Designing a minibinder against Immunity protein 74

The binder covers a surface of strands and loops on Immunity protein 74, from Bacteroidota. This surface offers exposed backbone for hydrogen bonding and a nonpolar patch of proline, isoleucine and leucine, with charged side chains nearby. The 72-residue minibinder meets it with two helices and two loops. All structures and binding effects described here come from computer modelling rather than measurement.

Target sequence: MKVEYSILTPSTMKIIVDNKKEMYIQGEGTTEPKFYADIDSIKNWEPPYEQEPITENEKKEIISSIEKASKKGKIPIIFD

Starting binder sequence: SNRKKVSFEGAKTDEDFKDIVEFTSLMLEGENNIPPKGKDANERIKILEKSIKAFPNSKYKKKALELIKQLQ

This is the structural model for those sequences.
Amino acid sequence: MKVEYSILTPSTMKIIVDNKKEMYIQGEGTTEPKFYADIDSIKNWEPPYEQEPITENEKKEIISSIEKASKKGKIPIIFD
Amino acid sequence: SNRKKVSFEGAKTDEDFKDIVEFTSLMLEGENNIPPKGKDANERIKILEKSIKAFPNSKYKKKALELIKQLQ
């Protein structure tokens, strides 16, 4: 699984999986700086994949990949 | 609290404008993967444009304009 992300604004983040499935999630950018991503906003893929369920294992892999990748970046991401 | 939220609706104060500019700079430096395109890129620009309109004499305006150009 290839997981990519982009913090779009101080309140939103885009996630892309396998260069194909996309979702927008909510969060809160801070002056620390950090982005606190709302784990409960991980719900549905954007069309045309909105009917594919996000499994618990897939959700865990997405969270782990993004937190790990962001740790050494300019804005660490924390799902809570 | 040592944690201050960065405004996502545009600057309400000149200090918010500073925070928005600094956070946006970090987003651009720290993008690990995909730069946003199309409508997604416009959301960053809208926040900066609102802040410039609200504080047209701010010392952070010049950097905000540079960031808008970089995002286009």

Each candidate is made from, and compared with, the baseline, meaning the best design so far. Replacements are always in the binder.

Candidate 1. Phenylalanine 23, in the first helix, rests against target Pro10, Gly29 and Ile75. What does changing it to histidine do?

Result: Predicted binding is improved, and this becomes the baseline. Histidine keeps the Pro10 and Ile75 contacts but loses Gly29. A smaller flat ring apparently fits, though the contacts do not explain the gain.

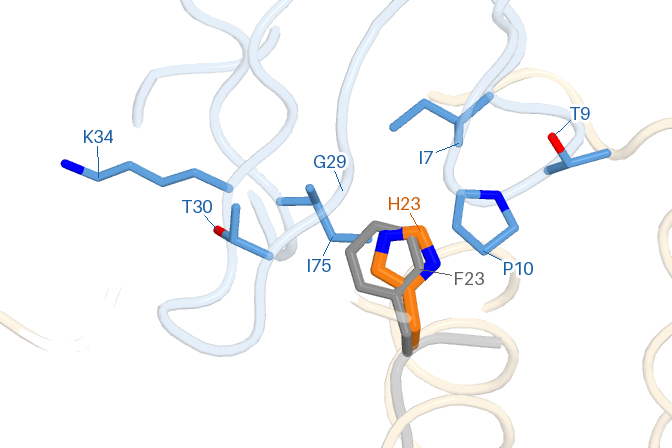
Phenylalanine 23 to histidine near target Pro10, Gly29 and Ile75, with the old side chain gray, the new one orange and target residues blue. Throughout, dashed lines are the polar contacts of just the one model drawn; the description keeps to bonds found in a majority of the models.

Candidate 2. Lysine 5, in the opening loop, forms a salt bridge with target Glu28. How does arginine compare?

Result: Predicted binding is unchanged, so lysine stays. Arginine makes the same bridge, and either positive group seems to serve.

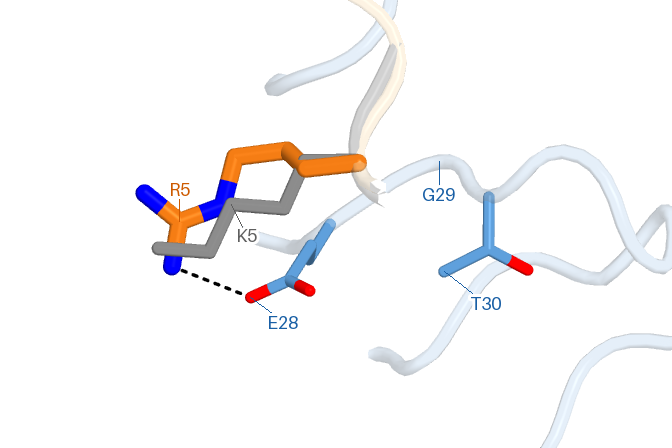
Lysine 5 to arginine beside target Glu28.

Candidate 3. Histidine 23 touches target Pro10 and Ile75. Aspartate 40, in the second helix, touches target Leu8, pairs with Lys14 and hydrogen bonds to Tyr24. What follows from changing histidine 23 to isoleucine and aspartate 40 to tryptophan?

Result: Predicted binding is greatly reduced, and neither is kept. The binder cannot be placed reliably, so its new contacts are unknown, and this pair alone cannot show which replacement is responsible.

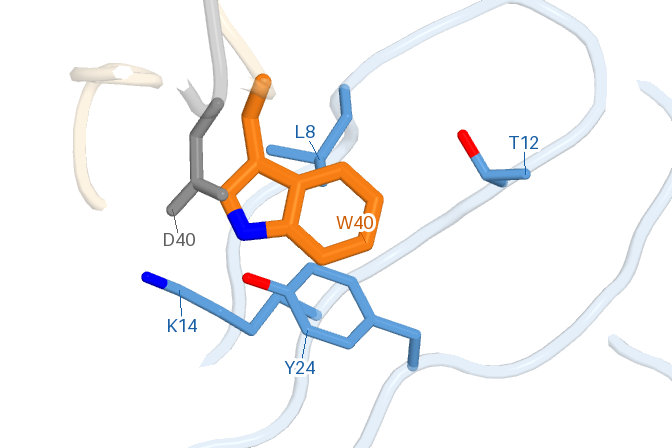
Aspartate 40 to tryptophan, laid onto the earlier design's pose, near target Leu8, Lys14 and Tyr24.

Candidate 4. Isoleucine 34, in the loop between the helices, lies against target Glu4 and Tyr5, while its backbone hydrogen bonds to Tyr5 and Ser6. What if it becomes aspartate?

Result: The replacement is predicted to diminish binding and is dropped. The hydrogen bonds survive and binder Asn33 gains contact with target Ile7, but the new negative charge sits near Glu4. Repulsion and lost packing are the likely costs.

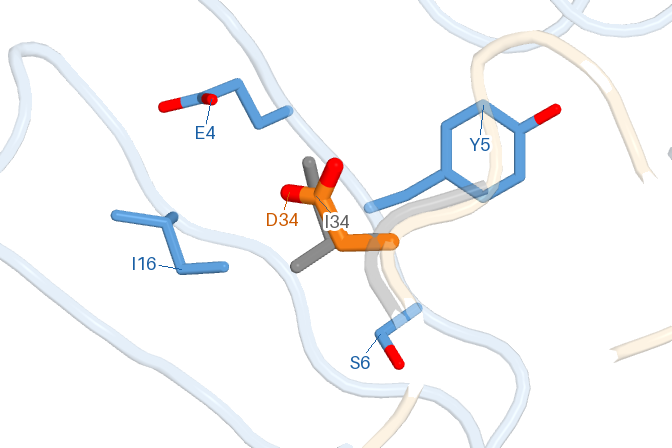
Isoleucine 34 to aspartate beside target Glu4, Tyr5 and Ser6.

Candidate 5. What happens on changing histidine 23 to valine, where the ring meets target Pro10 and Ile75?

Result: Predicted binding is sharply reduced, and histidine remains. No dependable bound arrangement emerges. A short, branched side chain probably cannot fill the space that either ring occupies.

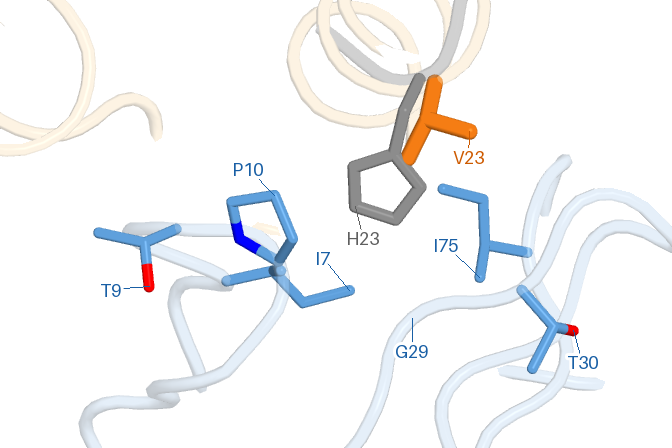
Histidine 23 to valine near target Pro10, Gly29 and Ile75.

Candidate 6. Lysine 4, in the opening loop, touches target Thr31, and their backbones share a hydrogen bond. Does changing it to arginine matter?

Result: Predicted binding is about the same, and the baseline stands. Arginine keeps both contacts and adds another hydrogen bond through its backbone to Thr31. The interaction seems to rely mostly on the main chain.

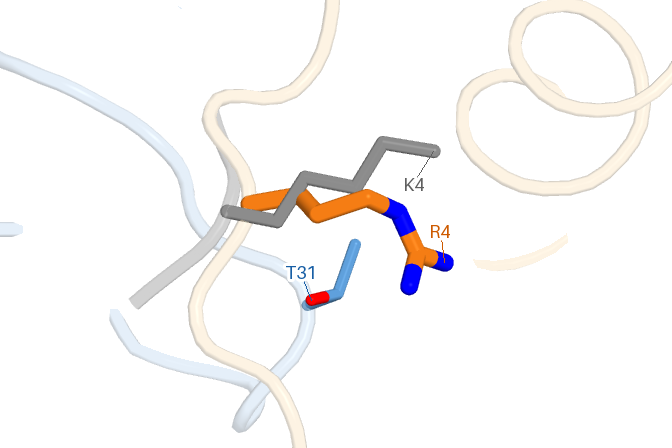
Lysine 4 to arginine beside target Thr31.

Candidate 7. Proline 35, in the connecting loop, only grazes target Ser6. What does glutamine do here?

Result: Predicted binding is unchanged, so proline stays. Glutamine also makes little contact with Ser6, suggesting a peripheral position.

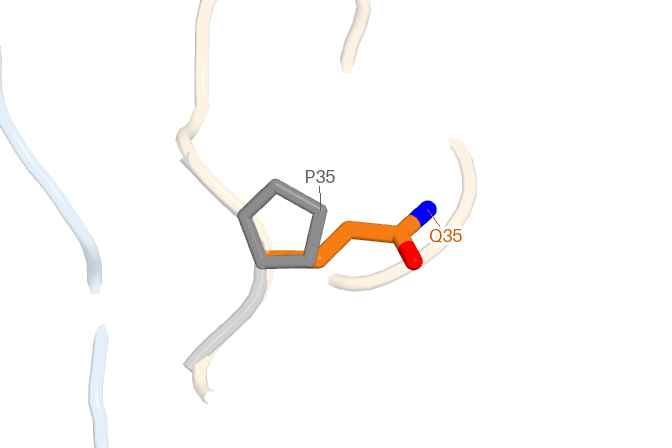
Proline 35 to glutamine, with no target residue close enough to draw.

Candidate 8. Arginine 44, in the second helix, hydrogen bonds to the backbone of target Leu8 and leans on Thr9 and Pro10. How does leucine fare in its place?

Result: Leucine is predicted to boost binding and joins the baseline. It only brushes those three residues. Elsewhere, binder His23 now meets target Gly29 and binder Met27 reaches target Leu8 and Ile75, while binder Asn33 leaves target Ser6. Removing the long, charged side chain may let the first helix settle closer.

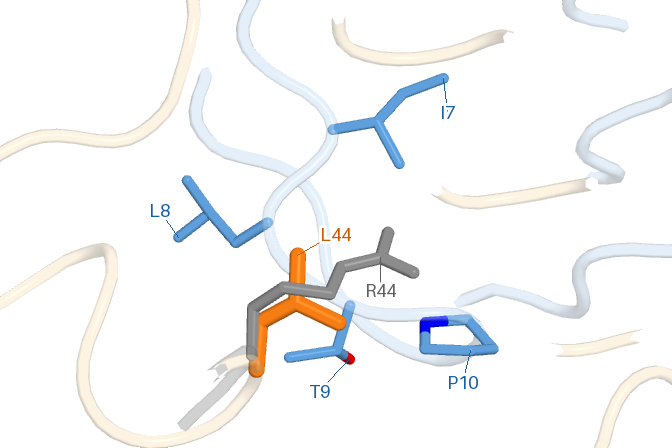
Arginine 44 to leucine near target Leu8, Thr9 and Pro10.

Candidate 9. Lysine 5 lies against target Glu28 in this baseline. What if it becomes histidine?

Result: Predicted binding holds steady, and lysine is retained. Histidine keeps the contact and hydrogen bonds to Glu28, a bond that may be worth little in competition with water.

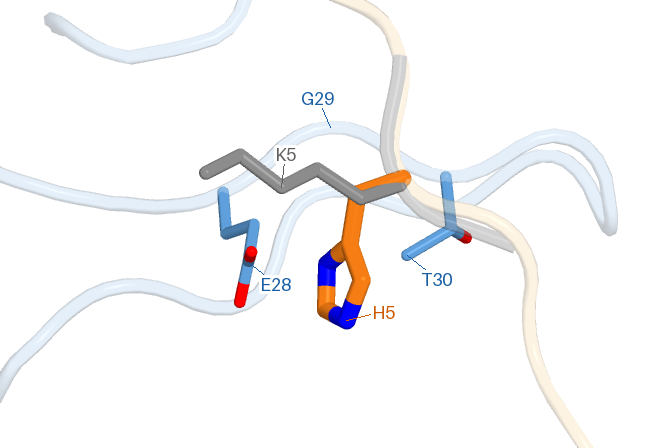
Lysine 5 to histidine beside target Glu28.

Candidate 10. Aspartate 40 still contacts target Leu8, Lys14 and Tyr24. What does changing it to tryptophan do alone?

Result: Predicted binding is greatly reduced, so aspartate stays. Tryptophan touches target Leu8, Thr9, Thr12 and Tyr24, but the salt bridge and hydrogen bond disappear, and binder Glu43 and Ile47 lose target Thr9. The bulky ring may lever the second helix away.

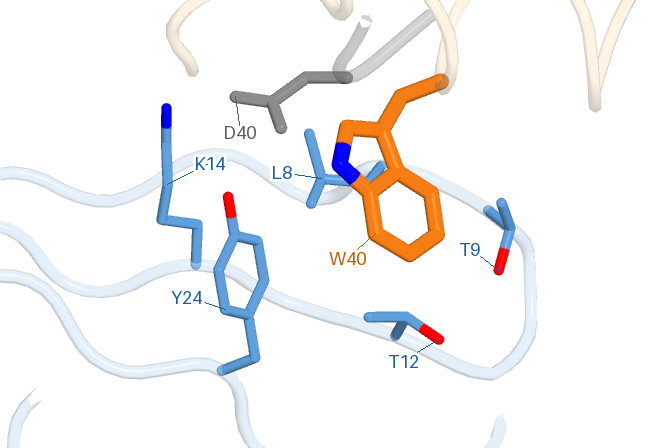
Aspartate 40 to tryptophan among target Leu8, Thr9, Thr12, Lys14 and Tyr24.

Candidate 11. Phenylalanine 8, in the opening loop, covers target Pro10 and Ser11, while histidine 23 meets target Gly29 and Ile75. What comes of changing phenylalanine 8 to serine and histidine 23 to phenylalanine?

Result: Together they are predicted to boost binding, and both enter the baseline. Serine touches Pro10 and hydrogen bonds to Ser11, while phenylalanine spans Pro10, Gly29 and Ile75. A smaller residue at 8 might leave more room around Pro10 for the ring at 23, but neither replacement can be credited separately.

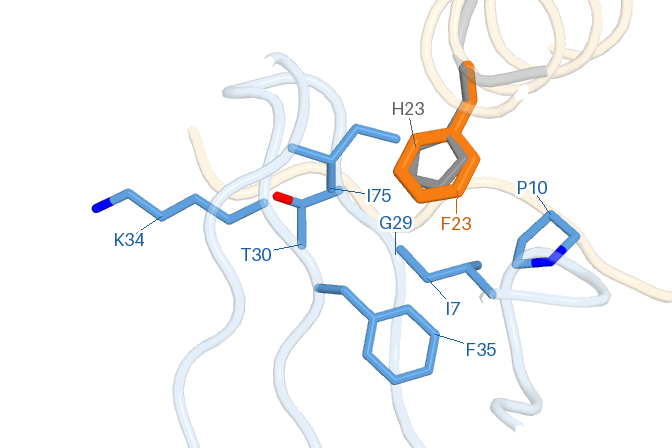
Histidine 23 to phenylalanine near target Pro10, Gly29 and Ile75.

Candidate 12. Arginine 3, in the opening loop, forms a salt bridge with target Glu28 and touches Thr30, Glu32 and Tyr36. Leucine 26, in the first helix, contacts target Pro33, Lys74 and Ile75. What about arginine 3 to glutamine with leucine 26 to tyrosine?

Result: Predicted binding is unchanged, and neither is carried forward. Glutamine touches only Glu32, while tyrosine keeps leucine's partners. Binder Lys5 gains a salt bridge with Glu28, and binder Val6 and Phe23 reach target Thr31 and Pro33 respectively, possibly offsetting the losses.

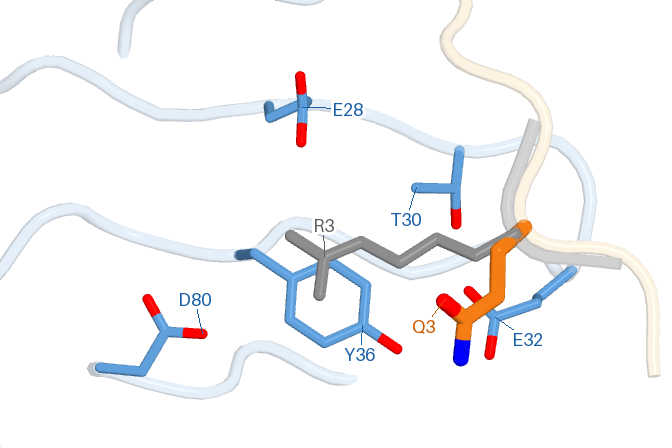
Arginine 3 to glutamine near target Glu28, Thr30, Glu32 and Tyr36.

Candidate 13. Aspartate 40 touches target Leu8 and pairs with Lys14. How does isoleucine compare?

Result: Predicted binding stays level, and aspartate remains. Isoleucine keeps the Leu8 contact without the salt bridge. The charge therefore looks dispensable, pointing to bulk as tryptophan's problem.

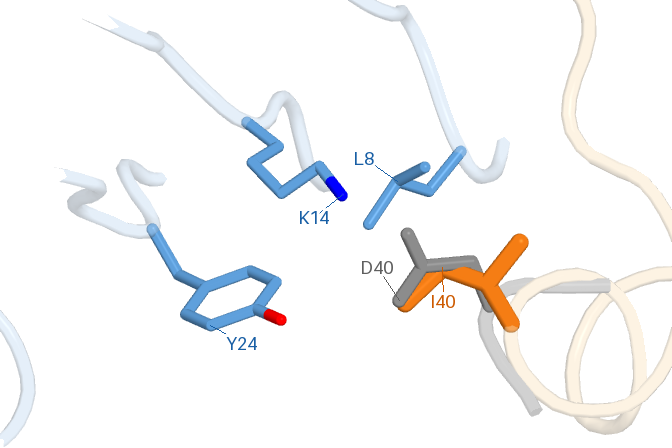
Aspartate 40 to isoleucine near target Leu8, Lys14 and Tyr24.

Candidate 14. Lysine 5 still rests on target Glu28. What does changing it to arginine do in the present baseline?

Result: Predicted binding is again unchanged, so lysine stays. Arginine touches Glu28, and the backbone of binder Asn2 gains a hydrogen bond to target Thr31. Position 5 appears tolerant.

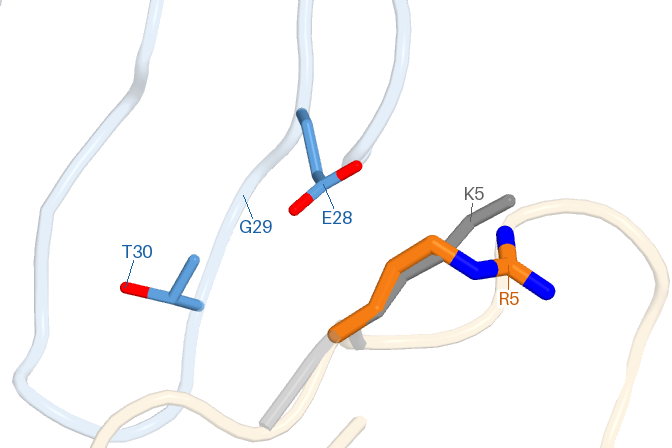
Lysine 5 to arginine near target Glu28, Gly29 and Thr30.

Candidate 15. Isoleucine 34 sits against target Glu4 and Ser6, with backbone hydrogen bonds to Tyr5 and Ser6, and aspartate 40 meets target Leu8 and Lys14. What follows from isoleucine 34 to valine with aspartate 40 to tryptophan?

Result: The pair is predicted to diminish binding and is set aside. Valine keeps the hydrogen bonds but loses the packing. Tryptophan meets target Leu8, Thr9, Thr12 and Tyr24 without the salt bridge, and binder Ile47 loses Thr9. New contacts from binder Met27, Asn33 and Leu44 do not compensate. Given candidate 10, tryptophan's bulk is a likely cause, while valine's share is unclear.

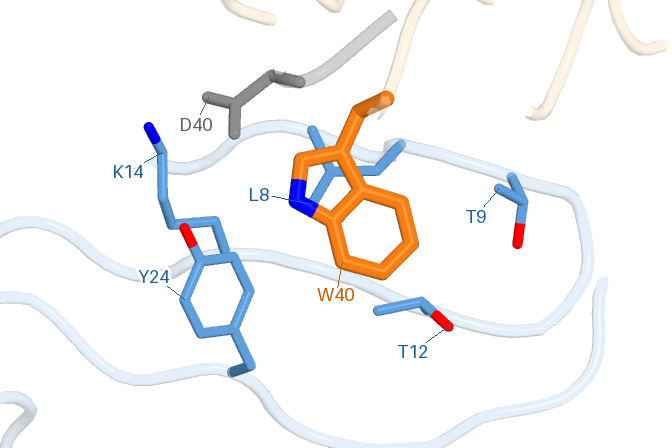
Aspartate 40 to tryptophan near target Leu8, Thr9, Thr12 and Tyr24.

Candidate 16. Arginine 3 reaches target Glu28, Thr30, Glu32 and Tyr36. What if it becomes alanine?

Result: Predicted binding is essentially unchanged, and the baseline holds. Only the Glu32 contact remains, suggesting that arginine's salt bridge and packing add little.

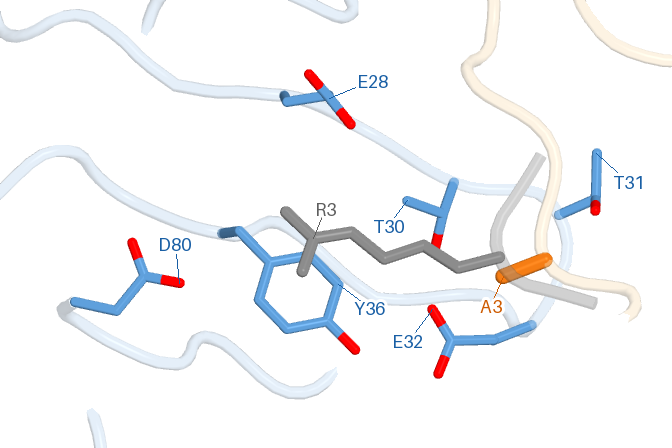
Arginine 3 to alanine near target Glu28, Glu32 and Tyr36.

Candidate 17. With the same target contacts in play, what does changing arginine 3 to asparagine do?

Result: Predicted binding is much the same, so arginine stays. Asparagine also touches only Glu32, and its amide seems to offer no advantage.

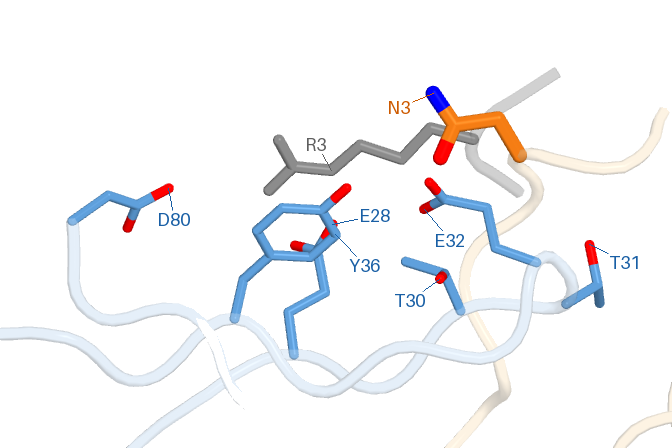
Arginine 3 to asparagine near target Glu28, Thr30 and Glu32.

Candidate 18. Arginine 3 pairs with target Glu28, while serine 8 touches target Pro10 and hydrogen bonds to Ser11. How does arginine 3 to lysine with serine 8 to tyrosine fare?

Result: Predicted binding is unchanged, and neither is adopted. The new lysine touches only target Glu32, while binder Lys5 bridges to Glu28. Tyrosine covers Pro10 and Ser11 without the hydrogen bond, so neither that bond nor small size appears essential at position 8.

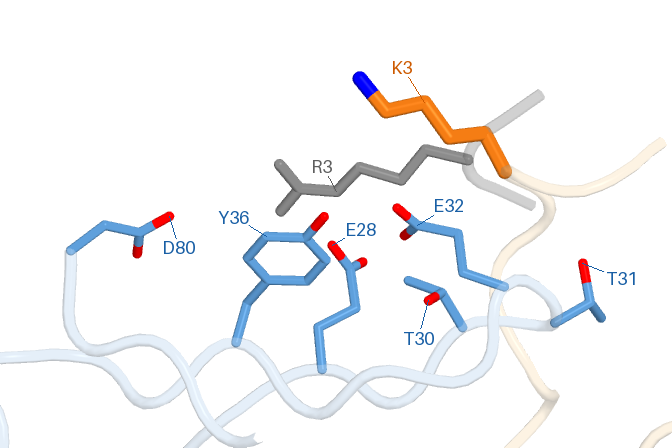
Arginine 3 to lysine near target Glu28, Glu32 and Tyr36.

The best design overall is candidate 11, whose predicted binding is greatly improved over the start, with a confidently modelled interface. It carries phenylalanine 8 to serine and arginine 44 to leucine, and position 23 is back to phenylalanine.

Final binder sequence: SNRKKVSSEGAKTDEDFKDIVEFTSLMLEGENNIPPKGKDANELIKILEKSIKAFPNSKYKKKALELIKQLQ

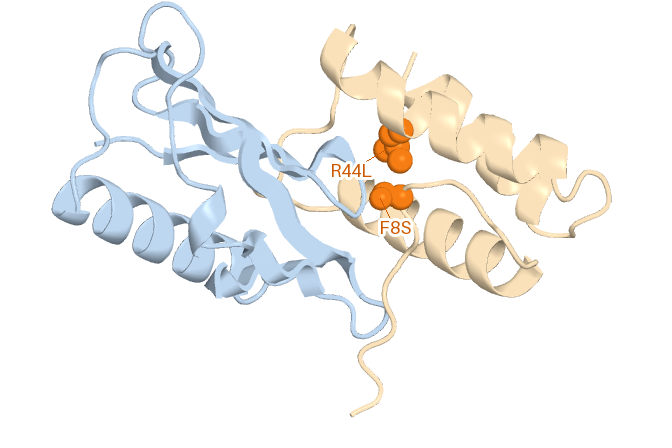
The whole final complex, with the target pale blue, the binder pale orange and the side chains that differ from the start as orange spheres.

For this target, the predictions favor a flat ring, phenylalanine or histidine, at binder position 23, facing target Pro10, Gly29 and Ile75, with binder Leu26 and Met27 extending the nonpolar contact. They favor leucine over arginine at 44, and isoleucine over aspartate at 34. In the model, backbone hydrogen bonds from binder positions 4, 6 and 34 fasten the loops to target Thr31, Gly29 and Tyr5. Serine suits position 8 alongside Phe23, although its own contribution is unresolved, and position 40 accepts aspartate or isoleucine against target Leu8. Positions 3, 4, 5 and 35 tolerate the replacements tried. The predictions argue against a short, branched side chain at 23, a negative charge at 34 beside target Glu4, and the bulk of tryptophan at 40.